Mutations in a helical minibinder against a Myb-like domain-containing protein

The starting design, a 77-residue minibinder, was modelled with its three helices lying against a Myb-like domain-containing protein from Atopobium. All structures and reported effects on binding came from computation rather than experiment.

Target sequence: MTYKPWTTKEIKALKYGFEQGYGSTHRAWNDLLPKRSCNAIAQQARVYGFRTRTYKLWSKQDDETILRILDTLSGELQVTKHQLMGHISELYRDESRNKKYKTHE

Starting binder sequence: MSKFEKFMEKIAKIAERVAKKEEDPEEVSQFRTAFAILFQFLSERGSPKQQEILKRLFEKFNKFADKRLKKLEEENS

Co-folded model of the target and the binder:
Amino acid sequence: MTYKPWTTKEIKALKYGFEQGYGSTHRAWNDLLPKRSCNAIAQQARVYGFRTRTYKLWSKQDDETILRILDTLSGELQVTKHQLMGHISELYRDESRNKKYKTHE
Amino acid sequence: MSKFEKFMEKIAKIAERVAKKEEDPEEVSQFRTAFAILFQFLSERGSPKQQEILKRLFEKFNKFADKRLKKLEEENS
């Protein structure tokens, strides 16, 4: 099937519906996005991180997906996944905006 | 510019290079979804400033990926 890019109007509608608490199978999507399937709505919501107001639950598929892209990125950087994530973790502490940074050990 | 921002910008540039080399639109789409999920994972661990950095970098990558997907679709038509 041919890929059809999502328009800005469609993305705004997607965001609105999830903010109203409509899960991807909700009937309201027939009005908000009549040309998109519930699978397309669910997949696109994953890309943008739109959720009904519940906390994100990390699935096994999410974990596997993260490991796969870490393999790709670490390979491009010629390091291991562990080294890549370790470096990112160290950088979370790299806040340079104020003097508190300089006294932090 | 923080070291976090500089490094994550480098990561986003690498991601663009990977997506540019891919000629299968389904693989580009799957890679975009994977990159989105990784950045959401990283964002949950970040400060508000780091979350904004990741959001901005992903939005830039996502525009690139949309453009790439549209171009691949035109070439396949």
């Amino acid at each position: 099937m041919t890929y059809k890019p999502w328009t800005t109007k469609e993305i705004k509608a997607l965001k609105y519906g999830f903010e109203q608490g409509y899960g991807s199978t909700h009937r309201a999507w027939n009005d908000l996005l009549p040309k998109r399937s519930c699978n397309a709505i669910a997949q696109q919501a994953r890309v943008y991180g739109f959720r009904t107001r519940t906390y994100k639950l990390w699935s096994k598929q999410d974990d596997e997906t993260i490991l796969r892209i870490l393999d790709t990125l670490s390979g491009e950087l010629q390091v291991t996944k562990h080294q890549l994530m370790g470096h990112i973790s160290e950088l979370y502490r790299d806040e340079s905006r104020n003097k508190k940074y300089k006294t932090h050990e | 510019m923080s070291k976090f921002e500089k490094f994550m910008e480098k990561i986003a540039k690498i991601a663009e290079r990977v997506a540019k080399k891919e000629e299968d639109p389904e693989e580009v789409s799957q890679f975009r979804t994977a990159f989105a999920i990784l950045f959401q994972f990283l964002s949950e661990r970040g400060s508000p400033k780091q979350q904004e950095i990741l959001k901005r970098l992903f939005e830039k990558f996502n525009k690139f990926a949309d453009k790439r997907l549209k171009k691949l679709e035109e070439e396949n038509s």

Binder helix 1 placed Phe4 and Phe7 on a largely hydrophobic target patch formed by Leu84, His87, Ile88, Leu91 and Tyr92, while binder Arg17 formed a salt bridge with target Glu76. Helix 2 covered target Val47, Trp58, Ile66 and Ile69, and binder Gln40 hydrogen-bonded to the target backbone at Arg46. Helix 3 reached target Tyr92, Val47, Tyr48 and the N-terminal loop. Every mutation below was made in the binder.

1. Phe7Ser, Gln50Phe and Leu69Ile gave a poorer predicted binder than the starting design. Phe7 had packed against four target residues, Leu84, His87, Ile88 and Leu91, whereas serine offered only a hydrogen bond to His87. Ile69 lost hold of target Tyr3. Phe50 extended its packing from target Tyr92 to Leu91 and Glu95, apparently too little to offset the losses.

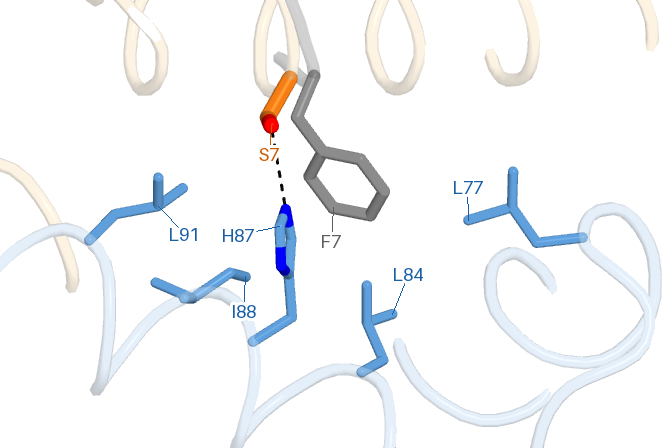
Phe7Ser near target Leu84, His87, Ile88 and Leu91, with the old side chain gray, the new one orange and target residues blue. In every panel, a dashed line is a polar contact in that particular model; only those that persist from model to model count as bonds in the text.

2. With Lys3Asn and Phe41Val, the modelled interface deteriorated sharply. Binder position 3 was peripheral either way, but Val41 reached only target Trp58, where phenylalanine had also met Ile66. Binder Glu44 lost its hydrogen bond to Trp58 as well. A short, branched side chain probably underfilled this site.

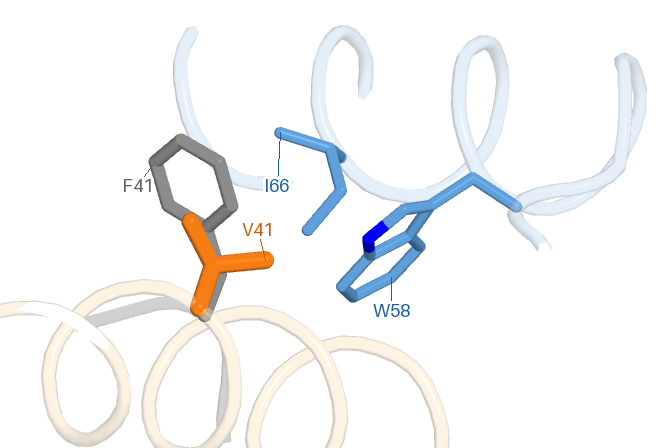
Phe41Val beside target Trp58 and Ile66, with the old binder laid onto the new pose.

3. Phe41Tyr, Gln50His and Glu73Asp were together expected to enhance affinity, and this candidate became the running best. Tyr41 preserved aromatic packing on target Trp58 and Ile66, and His50 stayed on target Tyr92. The shorter Asp73 kept its contact with target Thr2 and added packing and a backbone hydrogen bond at Tyr3. That bond may have secured the loop, although no mutation was tested alone.

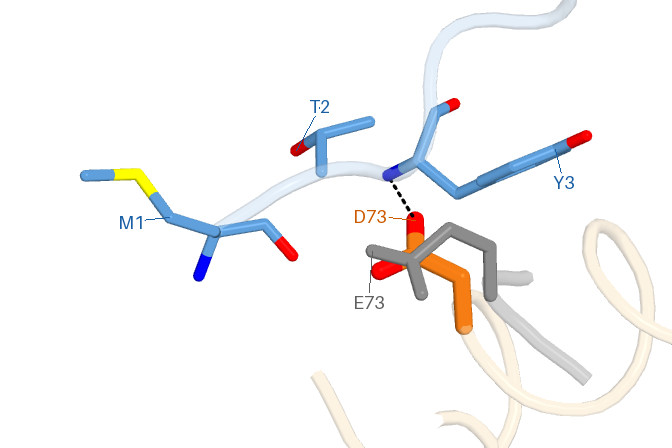
Glu73Asp beside target Met1, Thr2 and Tyr3.

4. Ala34Leu with Phe35Tyr produced a much poorer predicted binder, for which no reliable binding arrangement emerged. Both original residues had rested on target Ile69. A branched leucine or a hydroxyl beside that nonpolar side chain might have disturbed the fit, but no dependable contacts were available to decide.

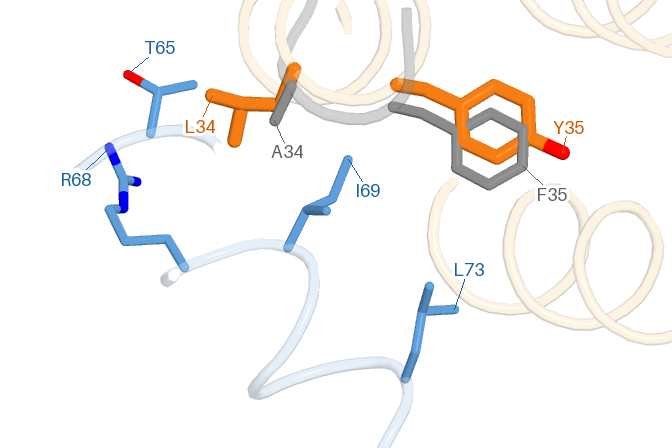
Ala34Leu and Phe35Tyr near target Thr65, Arg68, Ile69 and Leu73.

5. Phe7Tyr, Arg32Met and Lys70Asn were expected to reduce affinity greatly. Tyr7 retained phenylalanine's partners, so its contacts did not explain the decline. Met32 gave up arginine's by then marginal contacts, and Asn70 lost lysine's packing on target Tyr3. Binder Gln40 also lost its hydrogen bonds to the target backbone at Arg46 and Val47, suggesting that helix 2 sat less securely.

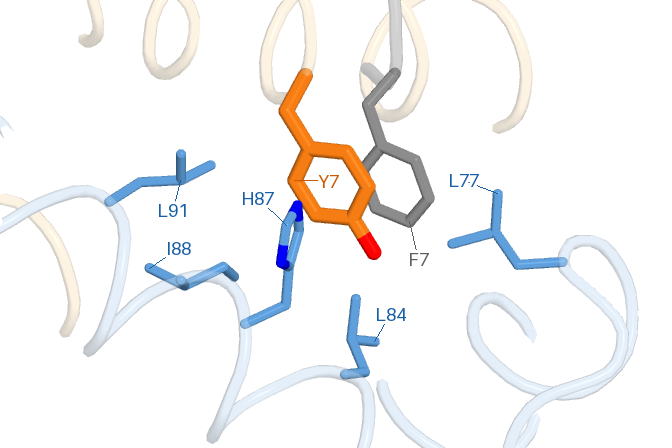
Phe7Tyr among target Leu77, Leu84, His87, Ile88 and Leu91.

6. Phe31His and Ala34Gln left predicted binding essentially unchanged and were not retained. His31 only grazed target Ile69, on which phenylalanine had packed, while Gln34 reached both Ile69 and Thr65. The changes may have offset each other. Position 34 evidently had room for a longer, flexible side chain in this combination.

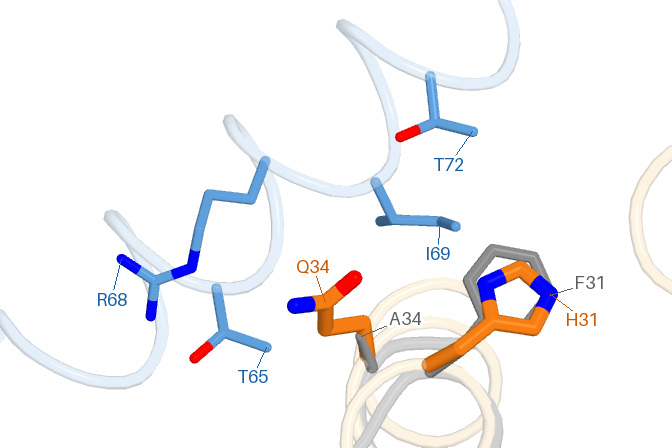
Ala34Gln and Phe31His near target Thr65, Arg68, Ile69 and Thr72.

7. The modelled interface deteriorated severely with Ser29Leu, Leu42Met and Glu44Asn, and the binder's placement became uncertain. Ser29 had hardly engaged the target. Leu42, however, had packed on target Met85 and Ile88, and Glu44 had packed against and hydrogen-bonded to target Trp58, making these two mutations the likelier causes.

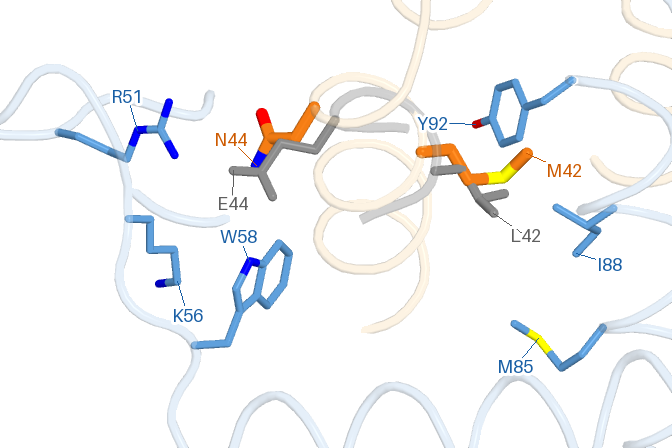
Leu42Met and Glu44Asn near target Trp58, Met85, Ile88 and Tyr92.

8. The candidate carrying Ser2Ala and Leu69Glu was a poorer predicted binder. Alanine lacked the hydroxyl with which Ser2 could hydrogen-bond to target Glu95, and the charged Glu69 did not replace leucine's packing on the ring of target Tyr3. Binder Gln40 again lost both bonds to the target backbone.

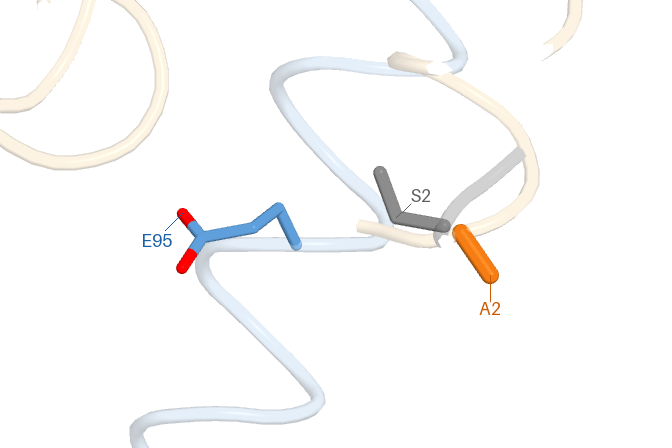
Ser2Ala beside target Glu95.

9. Phe4Ala and Ala15Val were expected to reduce affinity substantially, and no credible complex was obtained. Phe4 had covered target Leu91 and Tyr92, a surface that a methyl group could hardly span. Ala15 had only brushed target Leu73, although valine might also have crowded that spot.

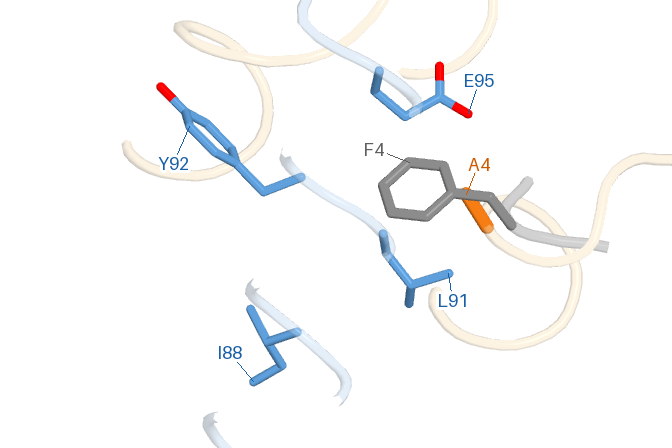
Phe4Ala near target Ile88, Leu91, Tyr92 and Glu95.

10. Arg45Lys, Asp66Glu and Asp73Glu made no appreciable difference to predicted affinity, and the running best stood. Both lengthened acidic residues lost their hydrogen bonds to target Tyr3. In exchange, Glu73 packed on target Pro5, Lys45 on target Tyr92 and binder Ser29 on Tyr3. The target's N-terminal loop therefore seemed to accept more than one set of contacts.

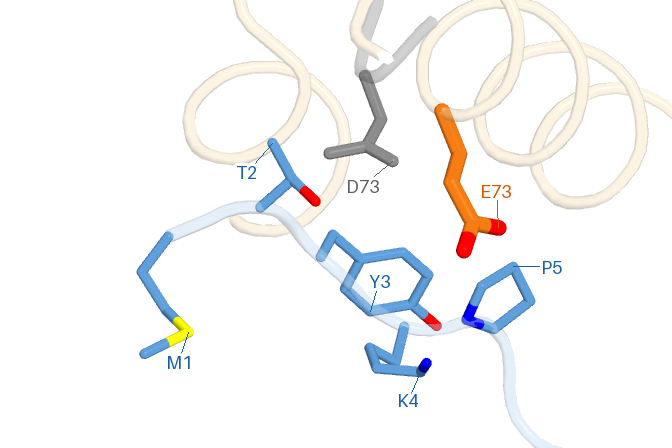
Asp73Glu alongside target residues Met1 to Pro5.

11. Combining Lys3Ala, Phe7Trp and Asp66Ser yielded a far poorer predicted binder. Position 3 remained peripheral, and Ser66 lost the hydrogen bond to target Tyr3. Trp7 met the same target residues as phenylalanine, but binder Met8 separated from target Ile88, and binder Leu42 from target Met85. The larger ring may have displaced nearby packing.

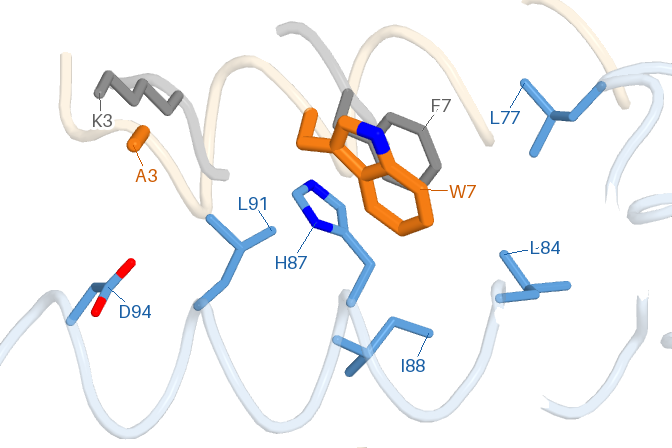
Phe7Trp and Lys3Ala near target Leu84, His87, Ile88, Leu91 and Asp94.

12. With Ile37Leu and Asn62Met, the modelled interface improved, and both were carried forward in a new running best. Leu37 kept isoleucine's contacts with target Thr65 and Ile66 and also reached Arg46 and Asp62. Met62 packed on target Val47 and Tyr48, which asparagine had by then only skimmed, so a longer nonpolar side chain plausibly suited that surface. Binder Arg32 gained a hydrogen bond to target Gln44, and binder Phe58 gained packing on Tyr48.

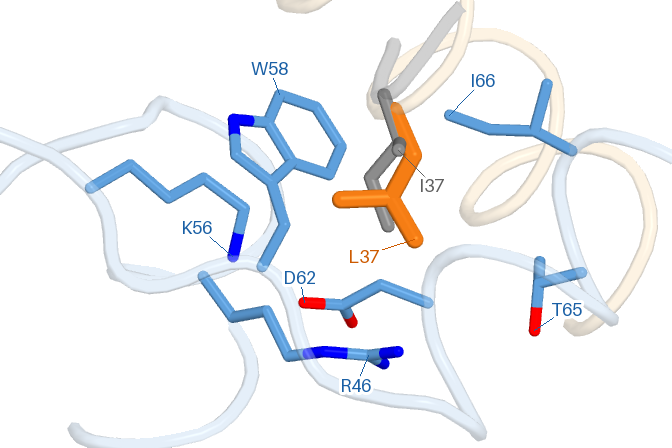
Ile37Leu near target Arg46, Asp62, Thr65 and Ile66.

13. Ala36Leu and Phe58Tyr were expected to reduce affinity. Ala36 had touched target Val47, and Phe58 both Val47 and Tyr48, yet neither larger replacement kept a stable contact. Binder Arg32 and Gln40 lost their hydrogen bonds to the target too, suggesting that extra bulk had pushed this segment away.

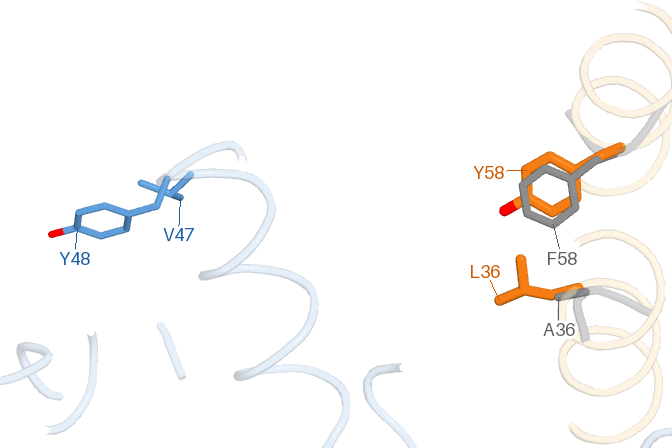
Phe58Tyr and Ala36Leu beside target Val47 and Tyr48.

14. Phe7Leu, Arg32Glu and Gln40Arg made a much poorer predicted binder that could not be placed reliably. Phe7 lost its ring, position 32 reversed charge where it had bonded to target Gln44, and position 40 lost the amide that had bound the target backbone at Arg46 and Val47. Any of these could have contributed.

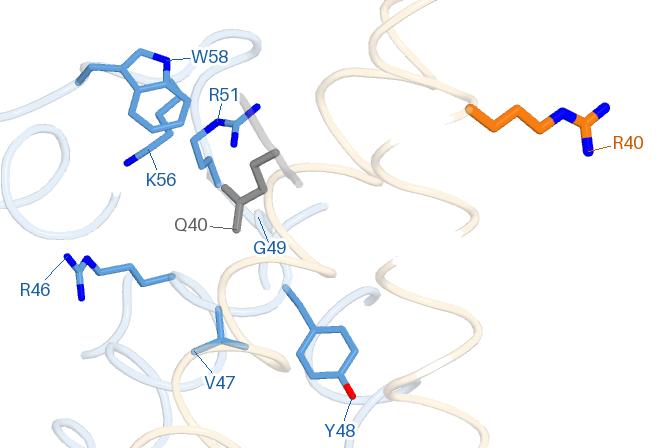
Gln40Arg near target Arg46, Val47 and Trp58, with the variant laid onto the earlier design's pose.

15. The modelled interface deteriorated after Lys3Met and Glu44Asn. Met3, like lysine, stayed at the margin. Glu44 had hydrogen-bonded to and packed on target Trp58, whereas the shorter, neutral asparagine scarcely reached it, and binder Gln40 also left that ring. Weakened contact with Trp58 was the likelier cause.

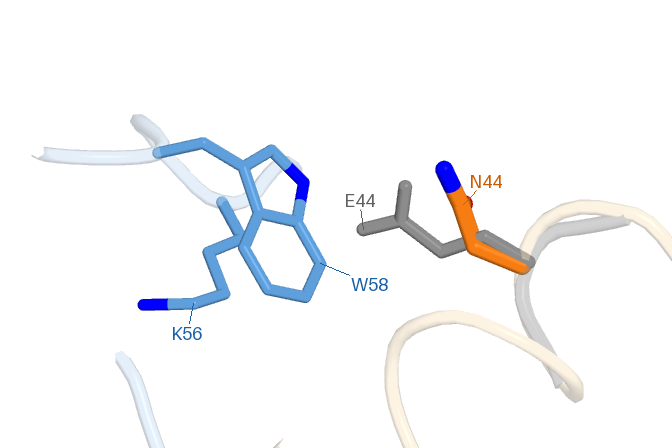
Glu44Asn beside target Lys56 and Trp58.

16. Thr33Gln, Tyr41Met and Asp73Glu resulted in a poorer predicted binder. Gln33 lost threonine's packing on target Val47, and Glu73 no longer held target Thr2 or Tyr3. Met41 retained target Trp58 and Ile66 and added Met85, so lost packing at that position was not an evident cause, although a flexible chain might fit less firmly than a ring.

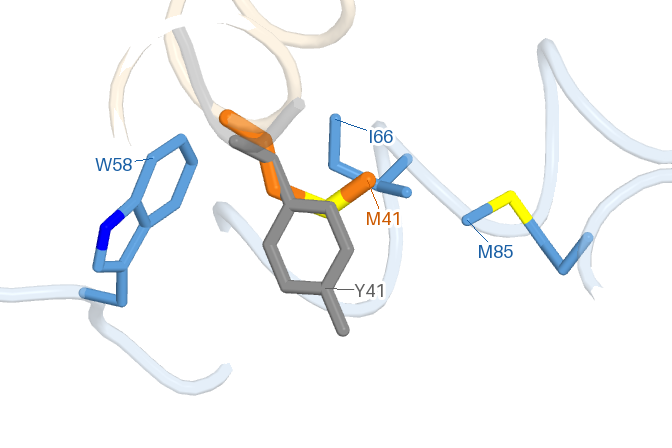
Tyr41Met among target Trp58, Ile66 and Met85.

17. For Phe7Asn with Glu44Arg, the expected reduction in affinity was large, and the model found no convincing placement. Asparagine put a small polar group where a ring had covered target Leu84, Ile88 and Leu91. Arginine removed the carboxylate that had bonded to target Trp58 and brought positive charge near target Lys56, which was possibly unfavorable.

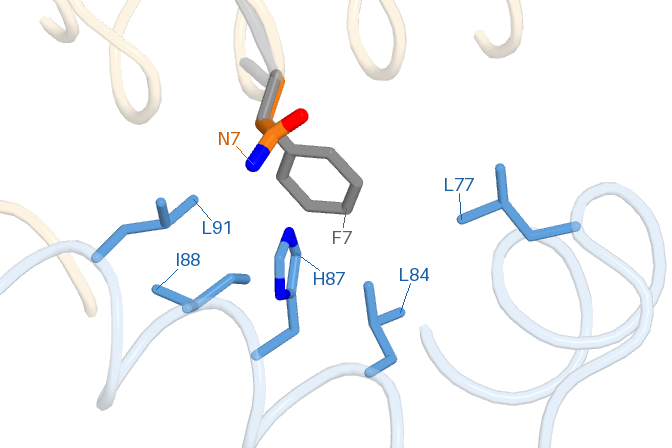
Phe7Asn near target Leu84, His87, Ile88 and Leu91, with the variant laid onto the earlier design's pose.

18. Arg32Tyr and Arg45Leu caused the modelled interface to deteriorate markedly. Tyr32 lost arginine's hydrogen bond to target Gln44, while position 45 remained barely in reach of target Tyr92. Binder Met8 and Phe35 lost packing on target Ile88 and Ile69, respectively, and binder Gln40 lost its bond to target Arg46, suggesting a wider disturbance.

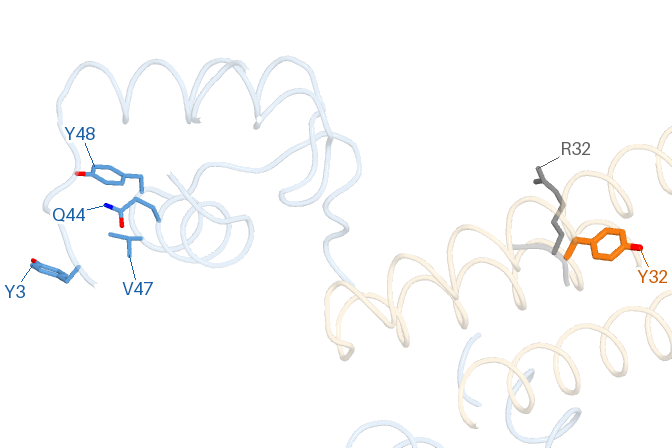
Arg32Tyr near target Tyr3, Gln44, Val47 and Tyr48.

Candidate 12 was the best overall, combining Ile37Leu, Phe41Tyr, Gln50His, Asn62Met and Glu73Asp. It was a far better predicted binder than the starting design, and its interface was modelled with confidence.

Final binder sequence: MSKFEKFMEKIAKIAERVAKKEEDPEEVSQFRTAFALLFQYLSERGSPKHQEILKRLFEKFMKFADKRLKKLDEENS

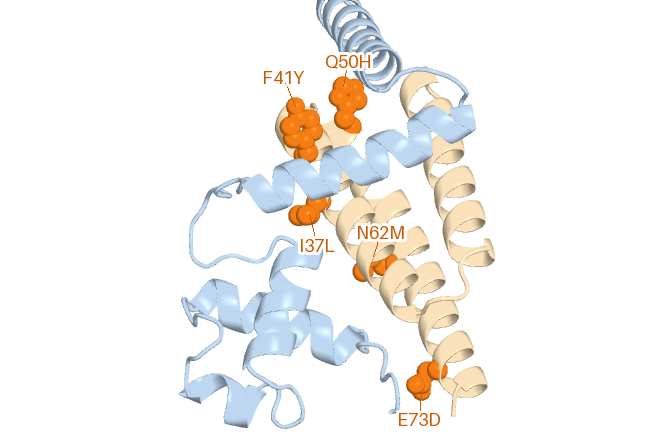
The final complex, with the target pale blue, the binder pale orange and side chains that differ from the start as orange spheres.

The predictions favored broad, closely fitted nonpolar packing, although mutations always came in groups and individual preferences remained inferences. On the binder, this meant phenylalanine at positions 4 and 7 for the target patch from Leu84 to Tyr92, leucine at 37 and 42, and an aromatic ring at 41 against target Trp58 and Ile66. Target Val47 and Tyr48 appeared best served by a small residue at binder position 36, phenylalanine at 58 and methionine at 62.

The favored polar partners were binder Gln40 for the target backbone at Arg46 and Val47, Glu44 for target Trp58, and Arg32 for target Gln44. Binder Leu69 and short acidic residues at 66 and 73 held target Tyr3, with some latitude for the acids. The predictions argued against added bulk near target Val47 and against replacing binder Phe7, Arg32 or Glu44, since every candidate altering one of those three fared worse.